# Learning nanobody design against a DUF3892 protein

The target is a DUF3892 domain-containing protein from Bacillaceae.

Target sequence: MNEQETFVAVQKNHEGAIINFKTSTGRVLSYRKAMMEIENGLIANASIFSDETGECSICATSSDRSIDELPLFF

Starting nanobody, numbered sequentially along the chain: QVQLQESGGGLVQPGGSLRLSCAASGSISSIDELGWYRQAPGKQREQVATIYRSGSTDYADSVKGRFTISRDNAKNTVYLQMNSLKPEDTAVYYCNALRARSGGTFRDSWGQGTQVTVSS

Computed backbone of the complex, before any changes:
């Protein structure tokens, strides 16, 4: 539990889509790598959600904050 | 959502080479992550190589120096050149396309896979 990281910032492309995640230790992860880290239990503030149509997303685990609202990095 | 079809798999001797192709049904120029993954029987699917929209690449340690991922946006095709093949490279190889979308969502496309067998 205490050894997990959090996502602290995101990088978006010109279309507004998140393409990279920055972790609390300064690592920068691509979307696929971020999903793998979440699946491995290494990220405390995010989970993967799949809807009925098979669309998947990285979501905050807390209702207090959306992953989409994280600070941008460039 | 693009559809993906792999080709180029087969049986090859250790030390041999194969080139895999992944044909997409539409444009790949805006796809954020294009990649090759593989799965051997009884094992989890693992990343082999990824090429990003920026042109940068990423490889699994086990294939660095032997495999090369590339893309041809004009032909909507992704390639995996596999050299110095080893029996441990035996697996079904899958092509993948990931397009990031707003709101933290994505669209994910997978091919049906092509078998690569490295055996004497």
């Amino acid at each position: 539990m205490n050894e997990q990281e959090t996502f602290v910032a995101v990088q978006k492309n010109h279309e507004g889509a998140i393409i990279n995640f920055k972790t609390s230790t300064g690592r920068v992860l691509s979307y696929r790598k971020a999903m793998m880290e979440i699946e491995n239990g290494l990220i405390a503030n995010a989970s993967i959600f799949s809807d009925e149509t098979g669309e998947c997303s990285i979501c905050a685990t807390s209702s207090d904050r959306s992953i989409d609202e994280l600070p941008l990095f460039f | 959502q693009v559809q993906l079809q792999e080709s180029g798999g087969g049986l090859v001797q250790p030390g041999g080479s194969l080139r895999l192709s992944c044909a997409a049904s539409g444009s790949i120029s805006s796809i954020d992550e294009l990649g090759w993954y593989r799965q051997a029987p009884g094992k989890q699917r693992e990343q082999v190589a990824t090429i990003y929209r920026s042109g940068s690449t990423d490889y699994a340690d086990s294939v660095k120096g032997r495999f090369t991922i590339s893309r041809d946006n004009a032909k909507n095709t992704v390639y995996l050149q596999m050299n110095s093949l080893k029996p441990e490279d035996t697996a079904v190889y899958y092509c993948n396309a990931l397009r990031a979308r707003s709101g933290g969502t994505f669209r994910d496309s997978w091919g049906q896979g092509t078998q690569v067998t490295v055996s004497s």

Every structure and binding effect described here is a computed prediction, and nothing has been measured.

## S102->N and F106->Y

In the binder's CDR3 loop, S102 grazes target G16 and A17, while F106 rests against target Y31, M35 and C56. What do S102->N and F106->Y do together?

Predicted affinity is about the same, so the starting design remains the parent sequence. N102 hydrogen-bonds to the backbone of target A17 and Y106 keeps the old ring's contacts, with no evident net benefit.

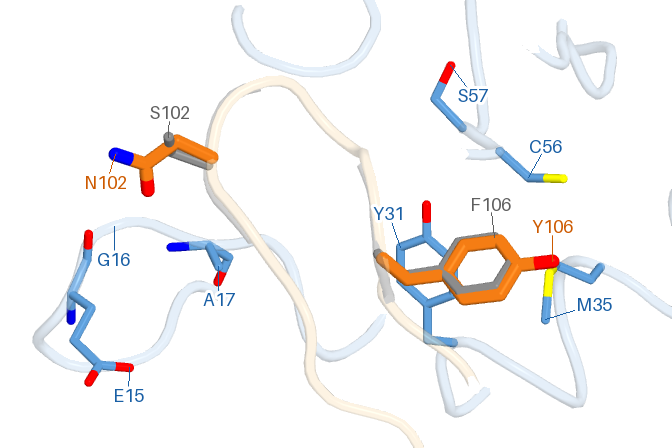
S102->N and F106->Y near target A17, Y31 and M35, with old side chains gray, new ones orange and target residues blue. Throughout, dashed lines are the polar contacts of just the one model drawn; the text counts only contacts that most of the models share.

## R99->L and A100->K

Binder R99 forms a salt bridge with target E15, and A100 lies at the edge of target A17, I18 and I19. How does a variant with R99->L and A100->K fare?

It is predicted to bind worse and is dropped. It cannot be placed reliably on the target, so a lost salt bridge or a crowded lysine are only possible causes.

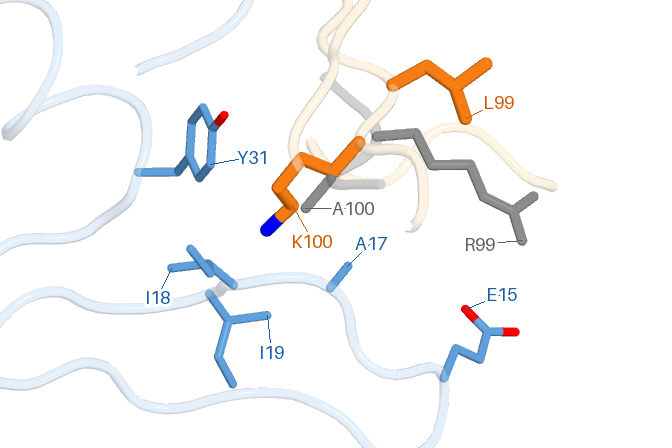
R99->L and A100->K beside target E15, A17, I18 and I19.

## A100->P

Binder A100 makes only faint contact with the target loop from A17 to I19. What happens with A100->P alone?

The modelled interaction gets stronger, and P100 joins the parent sequence. The proline sits against target Y31, and binder D32 gains contact with target I19. Proline probably offers the aromatic ring more nonpolar surface, and it may also stiffen CDR3 in a suitable shape.

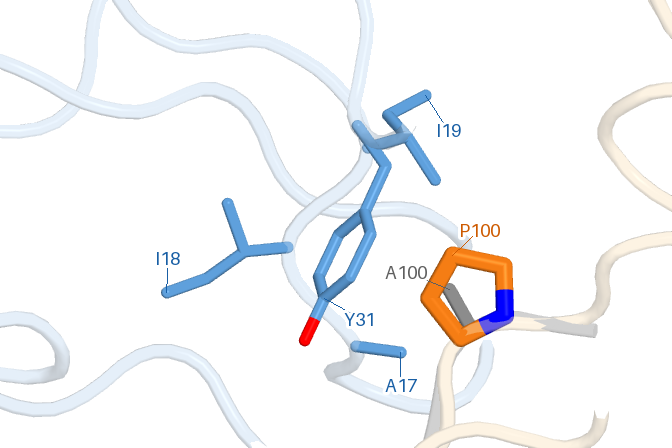
A100->P with target A17, I18, I19 and Y31.

## T105->L and D108->W

Further along CDR3, T105 leans on target E55 and D108 forms a salt bridge with target R32. What comes of the more hydrophobic T105->L and D108->W?

Predicted affinity is lower, and neither is kept. L105 still meets target E55, while W108 lies against target M35. Losing the aspartate's charge pairing is a plausible cost, although binder E33 picks up a salt bridge to target R32.

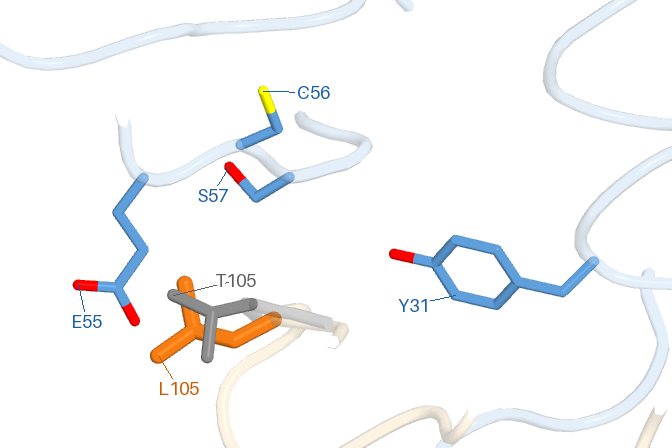
T105->L near target Y31, E55, C56 and S57.

## S102->T and D108->E

Binder S102 skims the target loop from E15 to A17, and D108 pairs with target R32. Do the conservative swaps S102->T and D108->E matter?

They are predicted to be harmless but bring no gain, so the parent sequence stands. T102 touches target G16, and E108 preserves the salt bridge, suggesting that either acid can serve here.

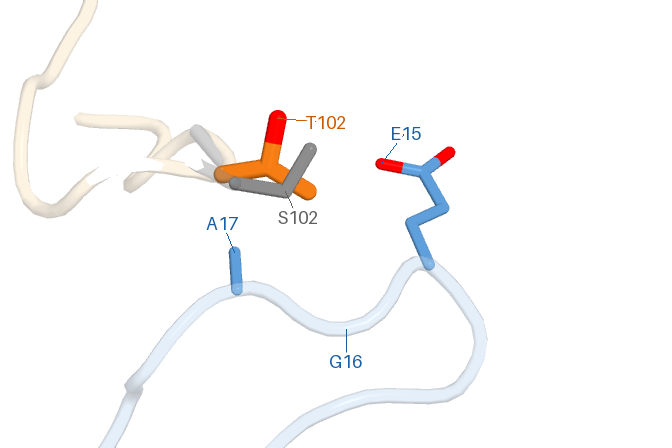
S102->T beside target E15, G16 and A17.

## F106->Y with P100 present

The ring of binder F106 lies against target Y31, M35 and C56. What does adding a hydroxyl through F106->Y do on its own?

The modelled interaction hardly changes, and F106 stays. Tyrosine covers the same patch, reaches target S57 and makes a backbone hydrogen bond with target C56. The ring common to both residues seems to be what counts.

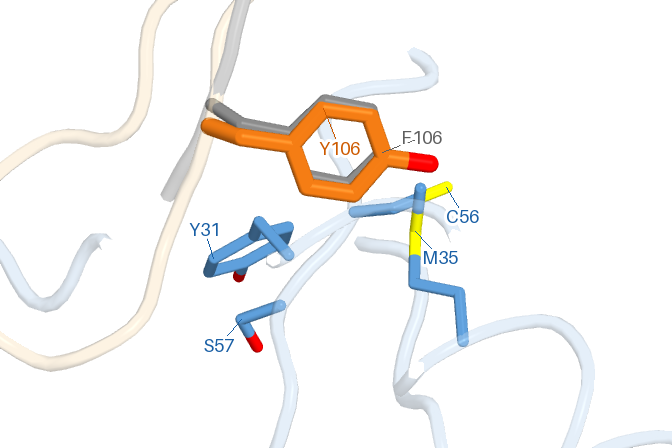
F106->Y among target Y31, M35, C56 and S57.

## E33->Y and G104->F

In CDR1, E33 hydrogen-bonds to the backbone of target Y31 and R32. In CDR3, G104 lightly brushes target Y31 and the strand from C56 to I58. How do the aromatic swaps E33->Y and G104->F turn out?

This variant is predicted to bind far worse and is discarded. No dependable model of its complex emerges. Tyrosine may fail to replace the glutamate's hydrogen bonds, or phenylalanine may be too large, but the effects cannot be separated.

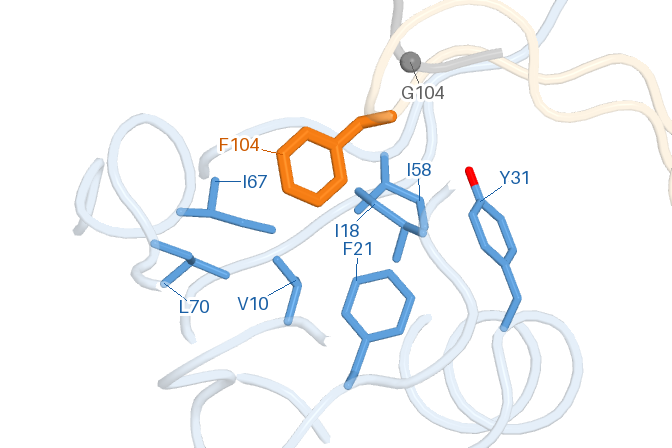
G104->F with target I18, F21, Y31, I58 and I67.

## L98->A and T105->L

L98 in CDR3 nestles against target Y31 and R32, and T105 contacts target E55. What follows from L98->A with T105->L?

The pair is predicted to be harmful and is left out. Both new residues make only slight contact, and hydrogen bonds disappear between binder N96 and target R32 and between binder D32 and target N13. Alanine probably leaves a gap beside the target helix, though L105 may share the blame.

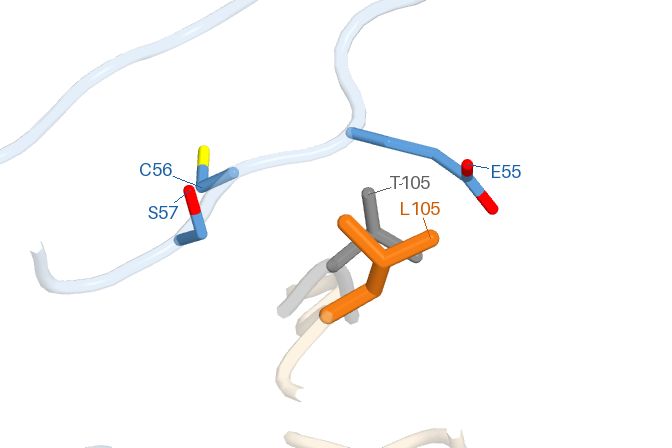
T105->L beside target E55, C56 and S57.

## R101->E and S102->R

Binder R101 scarcely reaches target A17, and S102 sits loosely by target E15, G16 and A17. What if R101->E and S102->R rearrange the charges here?

Predicted affinity is higher, and both swaps enter the parent sequence. R102 lies along target E15 and G16, while E101 remains peripheral. A positive side chain near the acidic target E15 may help, but no salt bridge appears and neither swap is tested alone.

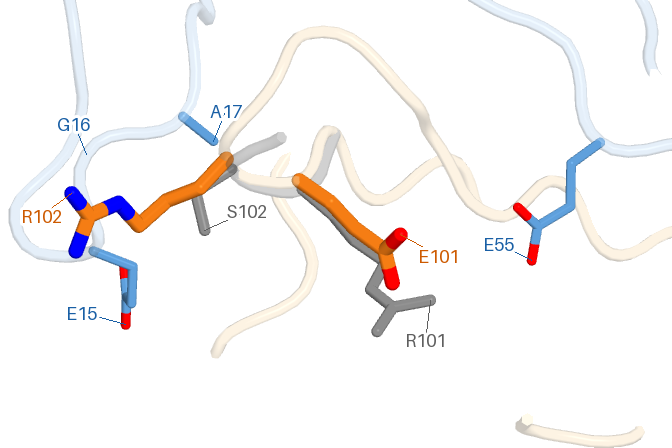
R101->E and S102->R near target E15, G16, A17 and E55.

## G104->V

The backbone of binder G104 now hydrogen-bonds to target Y31 and to the backbone of target I58. What is the effect of giving it a side chain with G104->V?

The modelled interaction gets weaker, so glycine stays. V104 keeps those bonds and touches target S57 and D68, but binder R102 leaves target E15 and G16, and binder T105 leaves target S57. Accommodating valine in this parent sequence apparently disturbs its neighbours.

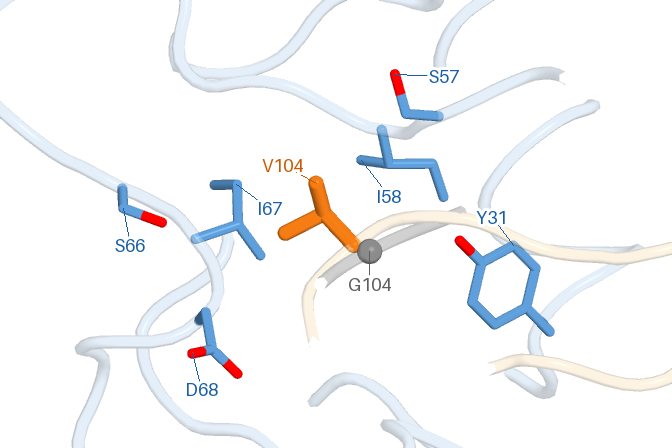
G104->V with target Y31, S57, I58 and D68.

## F106->Y with E101 and R102 present

Binder F106 still covers target Y31, M35 and C56. How does F106->Y behave in the altered loop?

The swap is again predicted to be tolerated, without being adopted. Tyrosine touches the same residues, so its hydroxyl appears to add little.

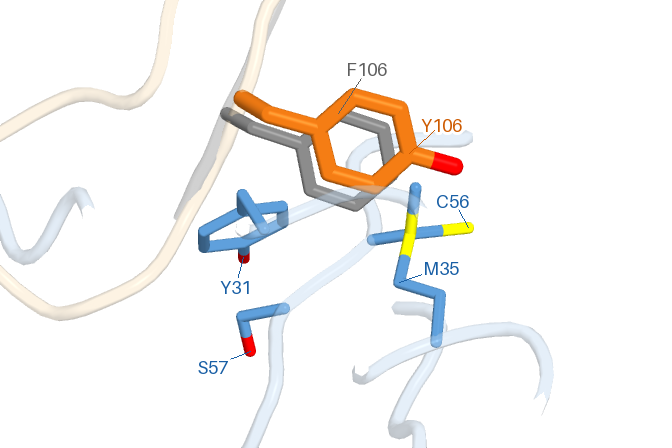
F106->Y against target Y31, M35, C56 and S57.

## L98->M and E101->I

Binder L98 presses on target Y31 and R32, whereas E101 only grazes target A17. Where do L98->M and E101->I lead?

They lead to lower predicted affinity and are set aside. Both new residues keep the old contacts, and binder Y52 even gains a hydrogen bond to target S30, so the contacts do not explain the result.

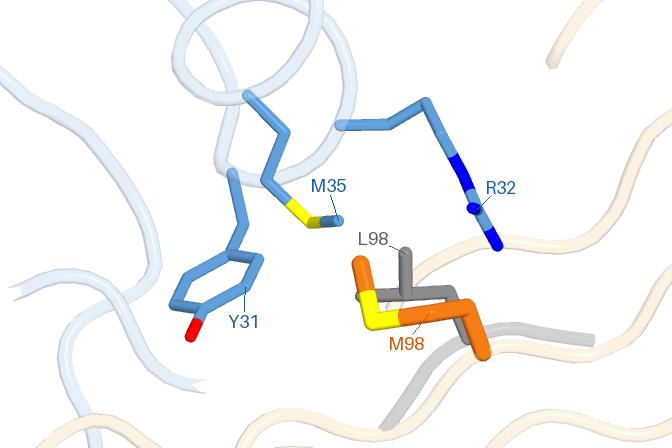
L98->M beside target Y31, R32 and M35.

## T105->R

In the current parent sequence, binder T105 rests on target S57. Does the long, charged side chain of T105->R make a difference?

Predicted binding stays level, and threonine is retained. R105 also rests on target S57, while binder R102 loses touch with target E15. The position seems to have room for arginine without rewarding its charge.

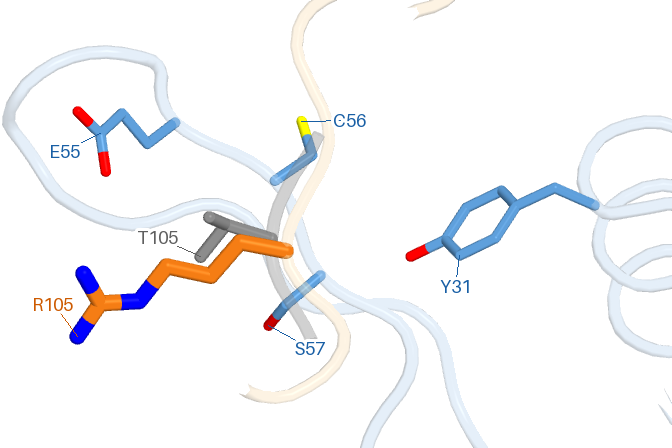
T105->R near target Y31, E55, C56 and S57.

## D32->V and F106->T

D32 in CDR1 hydrogen-bonds to target N13 and touches target I19, while F106 occupies the patch of target Y31, M35 and C56. What do D32->V and F106->T bring?

The combination is predicted to be severely damaging and is rejected. Its bound arrangement is uncertain. Since tyrosine is tolerated at binder position 106, losing the aromatic ring is a reasonable suspect, although V32 may contribute.

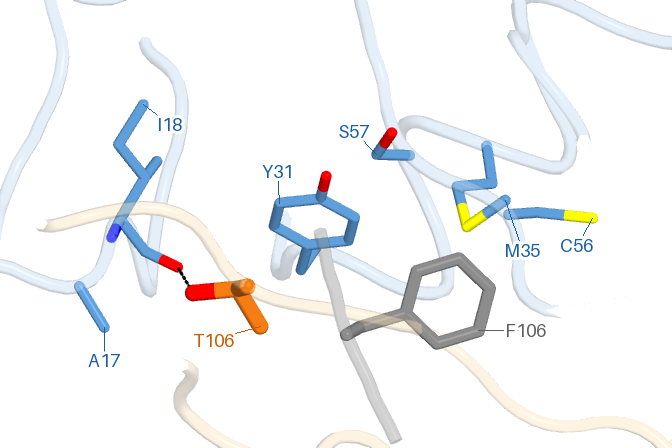
F106->T with target Y31, M35, C56 and S57.

## N96->I and G104->I

N96 in CDR3 hydrogen-bonds to target R32, and the backbone of binder G104 bonds to target Y31 and I58. How does the interface respond to N96->I and G104->I?

Predicted affinity is roughly unchanged, and the parent sequence stays. I96 leans on target R32, and I104 meets target S57 and D68 while keeping the bond to target I58. Binder L98 and F106 reach target M35 and I48 respectively, but binder D32 loses its contacts. Gains and losses may cancel.

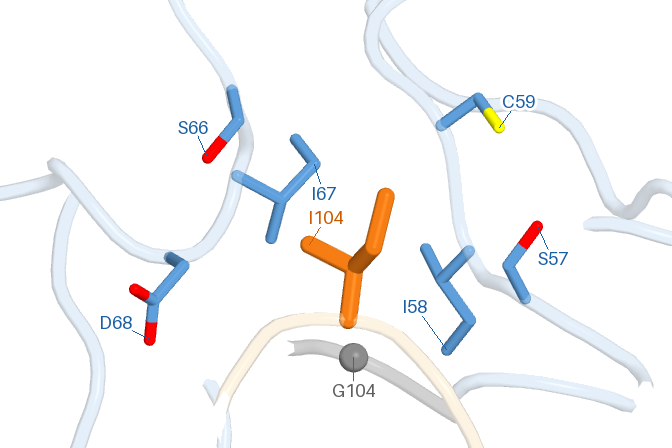
G104->I among target S57, I58, S66 and D68.

## G103->I and T105->S

Binder G103 is just within reach of target D68, and T105 lies on target S57. What results when G103->I enlarges one and T105->S shrinks the other?

The variant is predicted to bind worse and goes no further. Neither new side chain settles against the target, and binder R102 loses target E15 and G16. The loop may need glycine's flexibility, threonine's methyl group, or both.

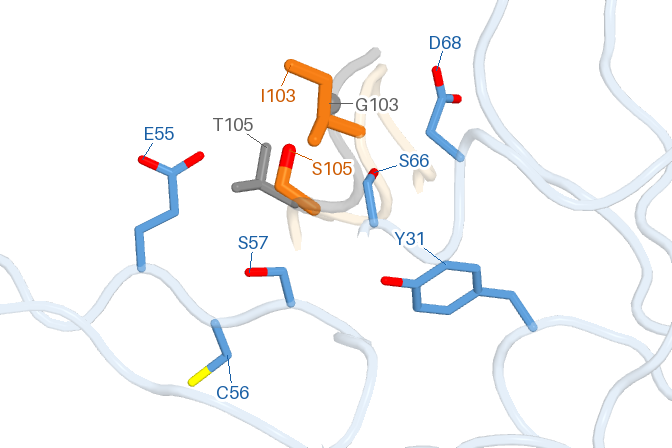
G103->I and T105->S near target E55, S57, S66 and D68.

## D32->E and G104->V

Binder D32 bonds to target N13 and contacts target I19, while G104 holds target Y31 and I58 through its backbone. What happens when D32->E accompanies G104->V?

Together they are predicted to be advantageous, and both are carried forward. E32 keeps the contact with target I19 but not the bond to N13. V104 sits against target S57 and D68, retaining the backbone bond to target I58. Binder L98 now reaches target M35, and F106 reaches target I48 and I58.

This broader hydrophobic contact may explain the gain. Valine alone is predicted to be harmful in the same parent sequence, so its value may depend on E32, or E32 may simply outweigh its cost.

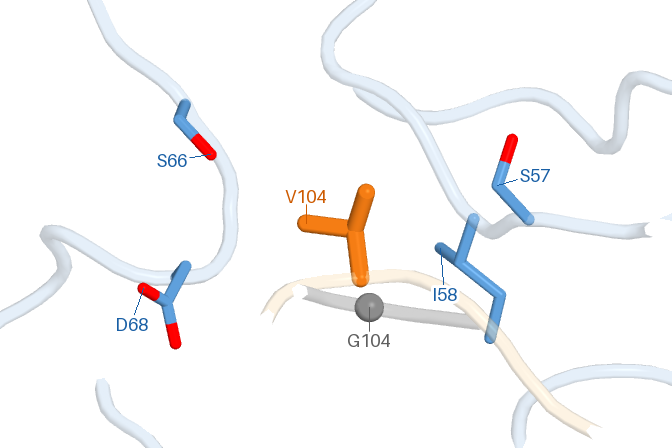
G104->V beside target S57, I58, S66 and D68.

## V104->I

Binder V104 contacts target S57 and D68 and bonds to the backbone of target I58. What does the extra carbon of V104->I change?

The modelled interaction holds steady, so valine remains. Isoleucine makes the same contacts, suggesting that its added bulk finds nothing more to grip.

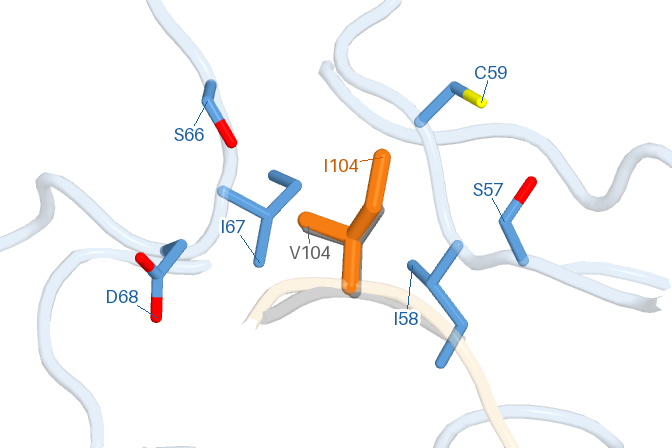
V104->I with target S57, I58, C59 and D68.

## E33->L and D108->E

Binder E33 hydrogen-bonds to the backbone of target Y31 and R32, and D108 pairs with the charge of that arginine. How do E33->L and D108->E fare?

Predicted affinity is far lower, and the variant is dropped. E108 keeps the salt bridge, but L33 merely touches target Y31. Binder Y52, D58 and N96 lose their respective contacts with target S30, K33 and R32. Because D108->E is tolerated in an earlier variant, the likelier cause is leucine, whose side chain cannot accept hydrogen bonds.

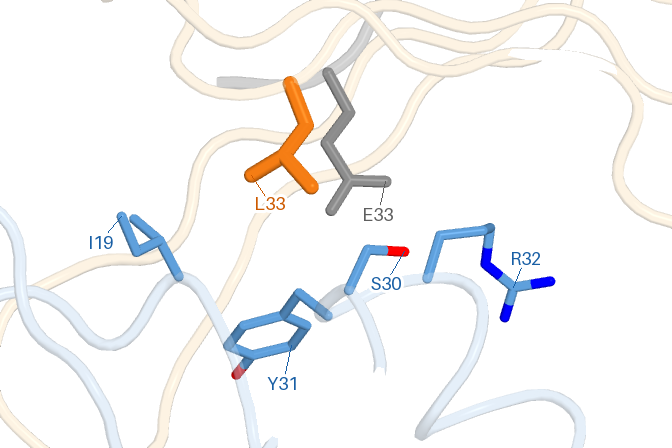
E33->L near target I19, S30, Y31 and R32.

## The final design

The best design carries D32->E, A100->P, R101->E, S102->R and G104->V. It is predicted to bind far better than the start, and its interface is modelled with confidence.

Final sequence: QVQLQESGGGLVQPGGSLRLSCAASGSISSIEELGWYRQAPGKQREQVATIYRSGSTDYADSVKGRFTISRDNAKNTVYLQMNSLKPEDTAVYYCNALRPERGVTFRDSWGQGTQVTVSS

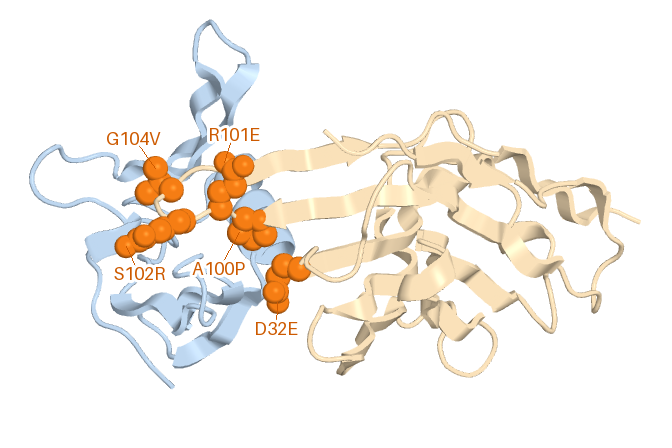
The whole final complex, with the target pale blue, the binder pale orange and side chains that differ from the start as orange spheres.

## What this target wants from a binder

The predictions favor hydrophobic contact around target Y31 and M35, supplied by leucine at binder position 98, proline at 100 and either phenylalanine or tyrosine at 106. The backbones of binder residues 104 and 106 hydrogen-bond to the target strand at I58 and C56.

Around that core, they favor glutamate at binder position 33 for the target's helix backbone, and either acid at 108 for target R32. Binder Y52, R53, D58 and N96 add contacts with target S30, E15, K33 and R32 respectively. Binder E101 with R102, and E32 with V104, are favored as pairs, although E101 ends up near the like charge of target E55.

The largest predicted losses come with replacing binder E33 or removing the ring at 106, always alongside another swap. The predictions also caution against shrinking L98, removing the charge at 99 or 108, and adding bulk at 103 or 104 without regard to the rest of the binder.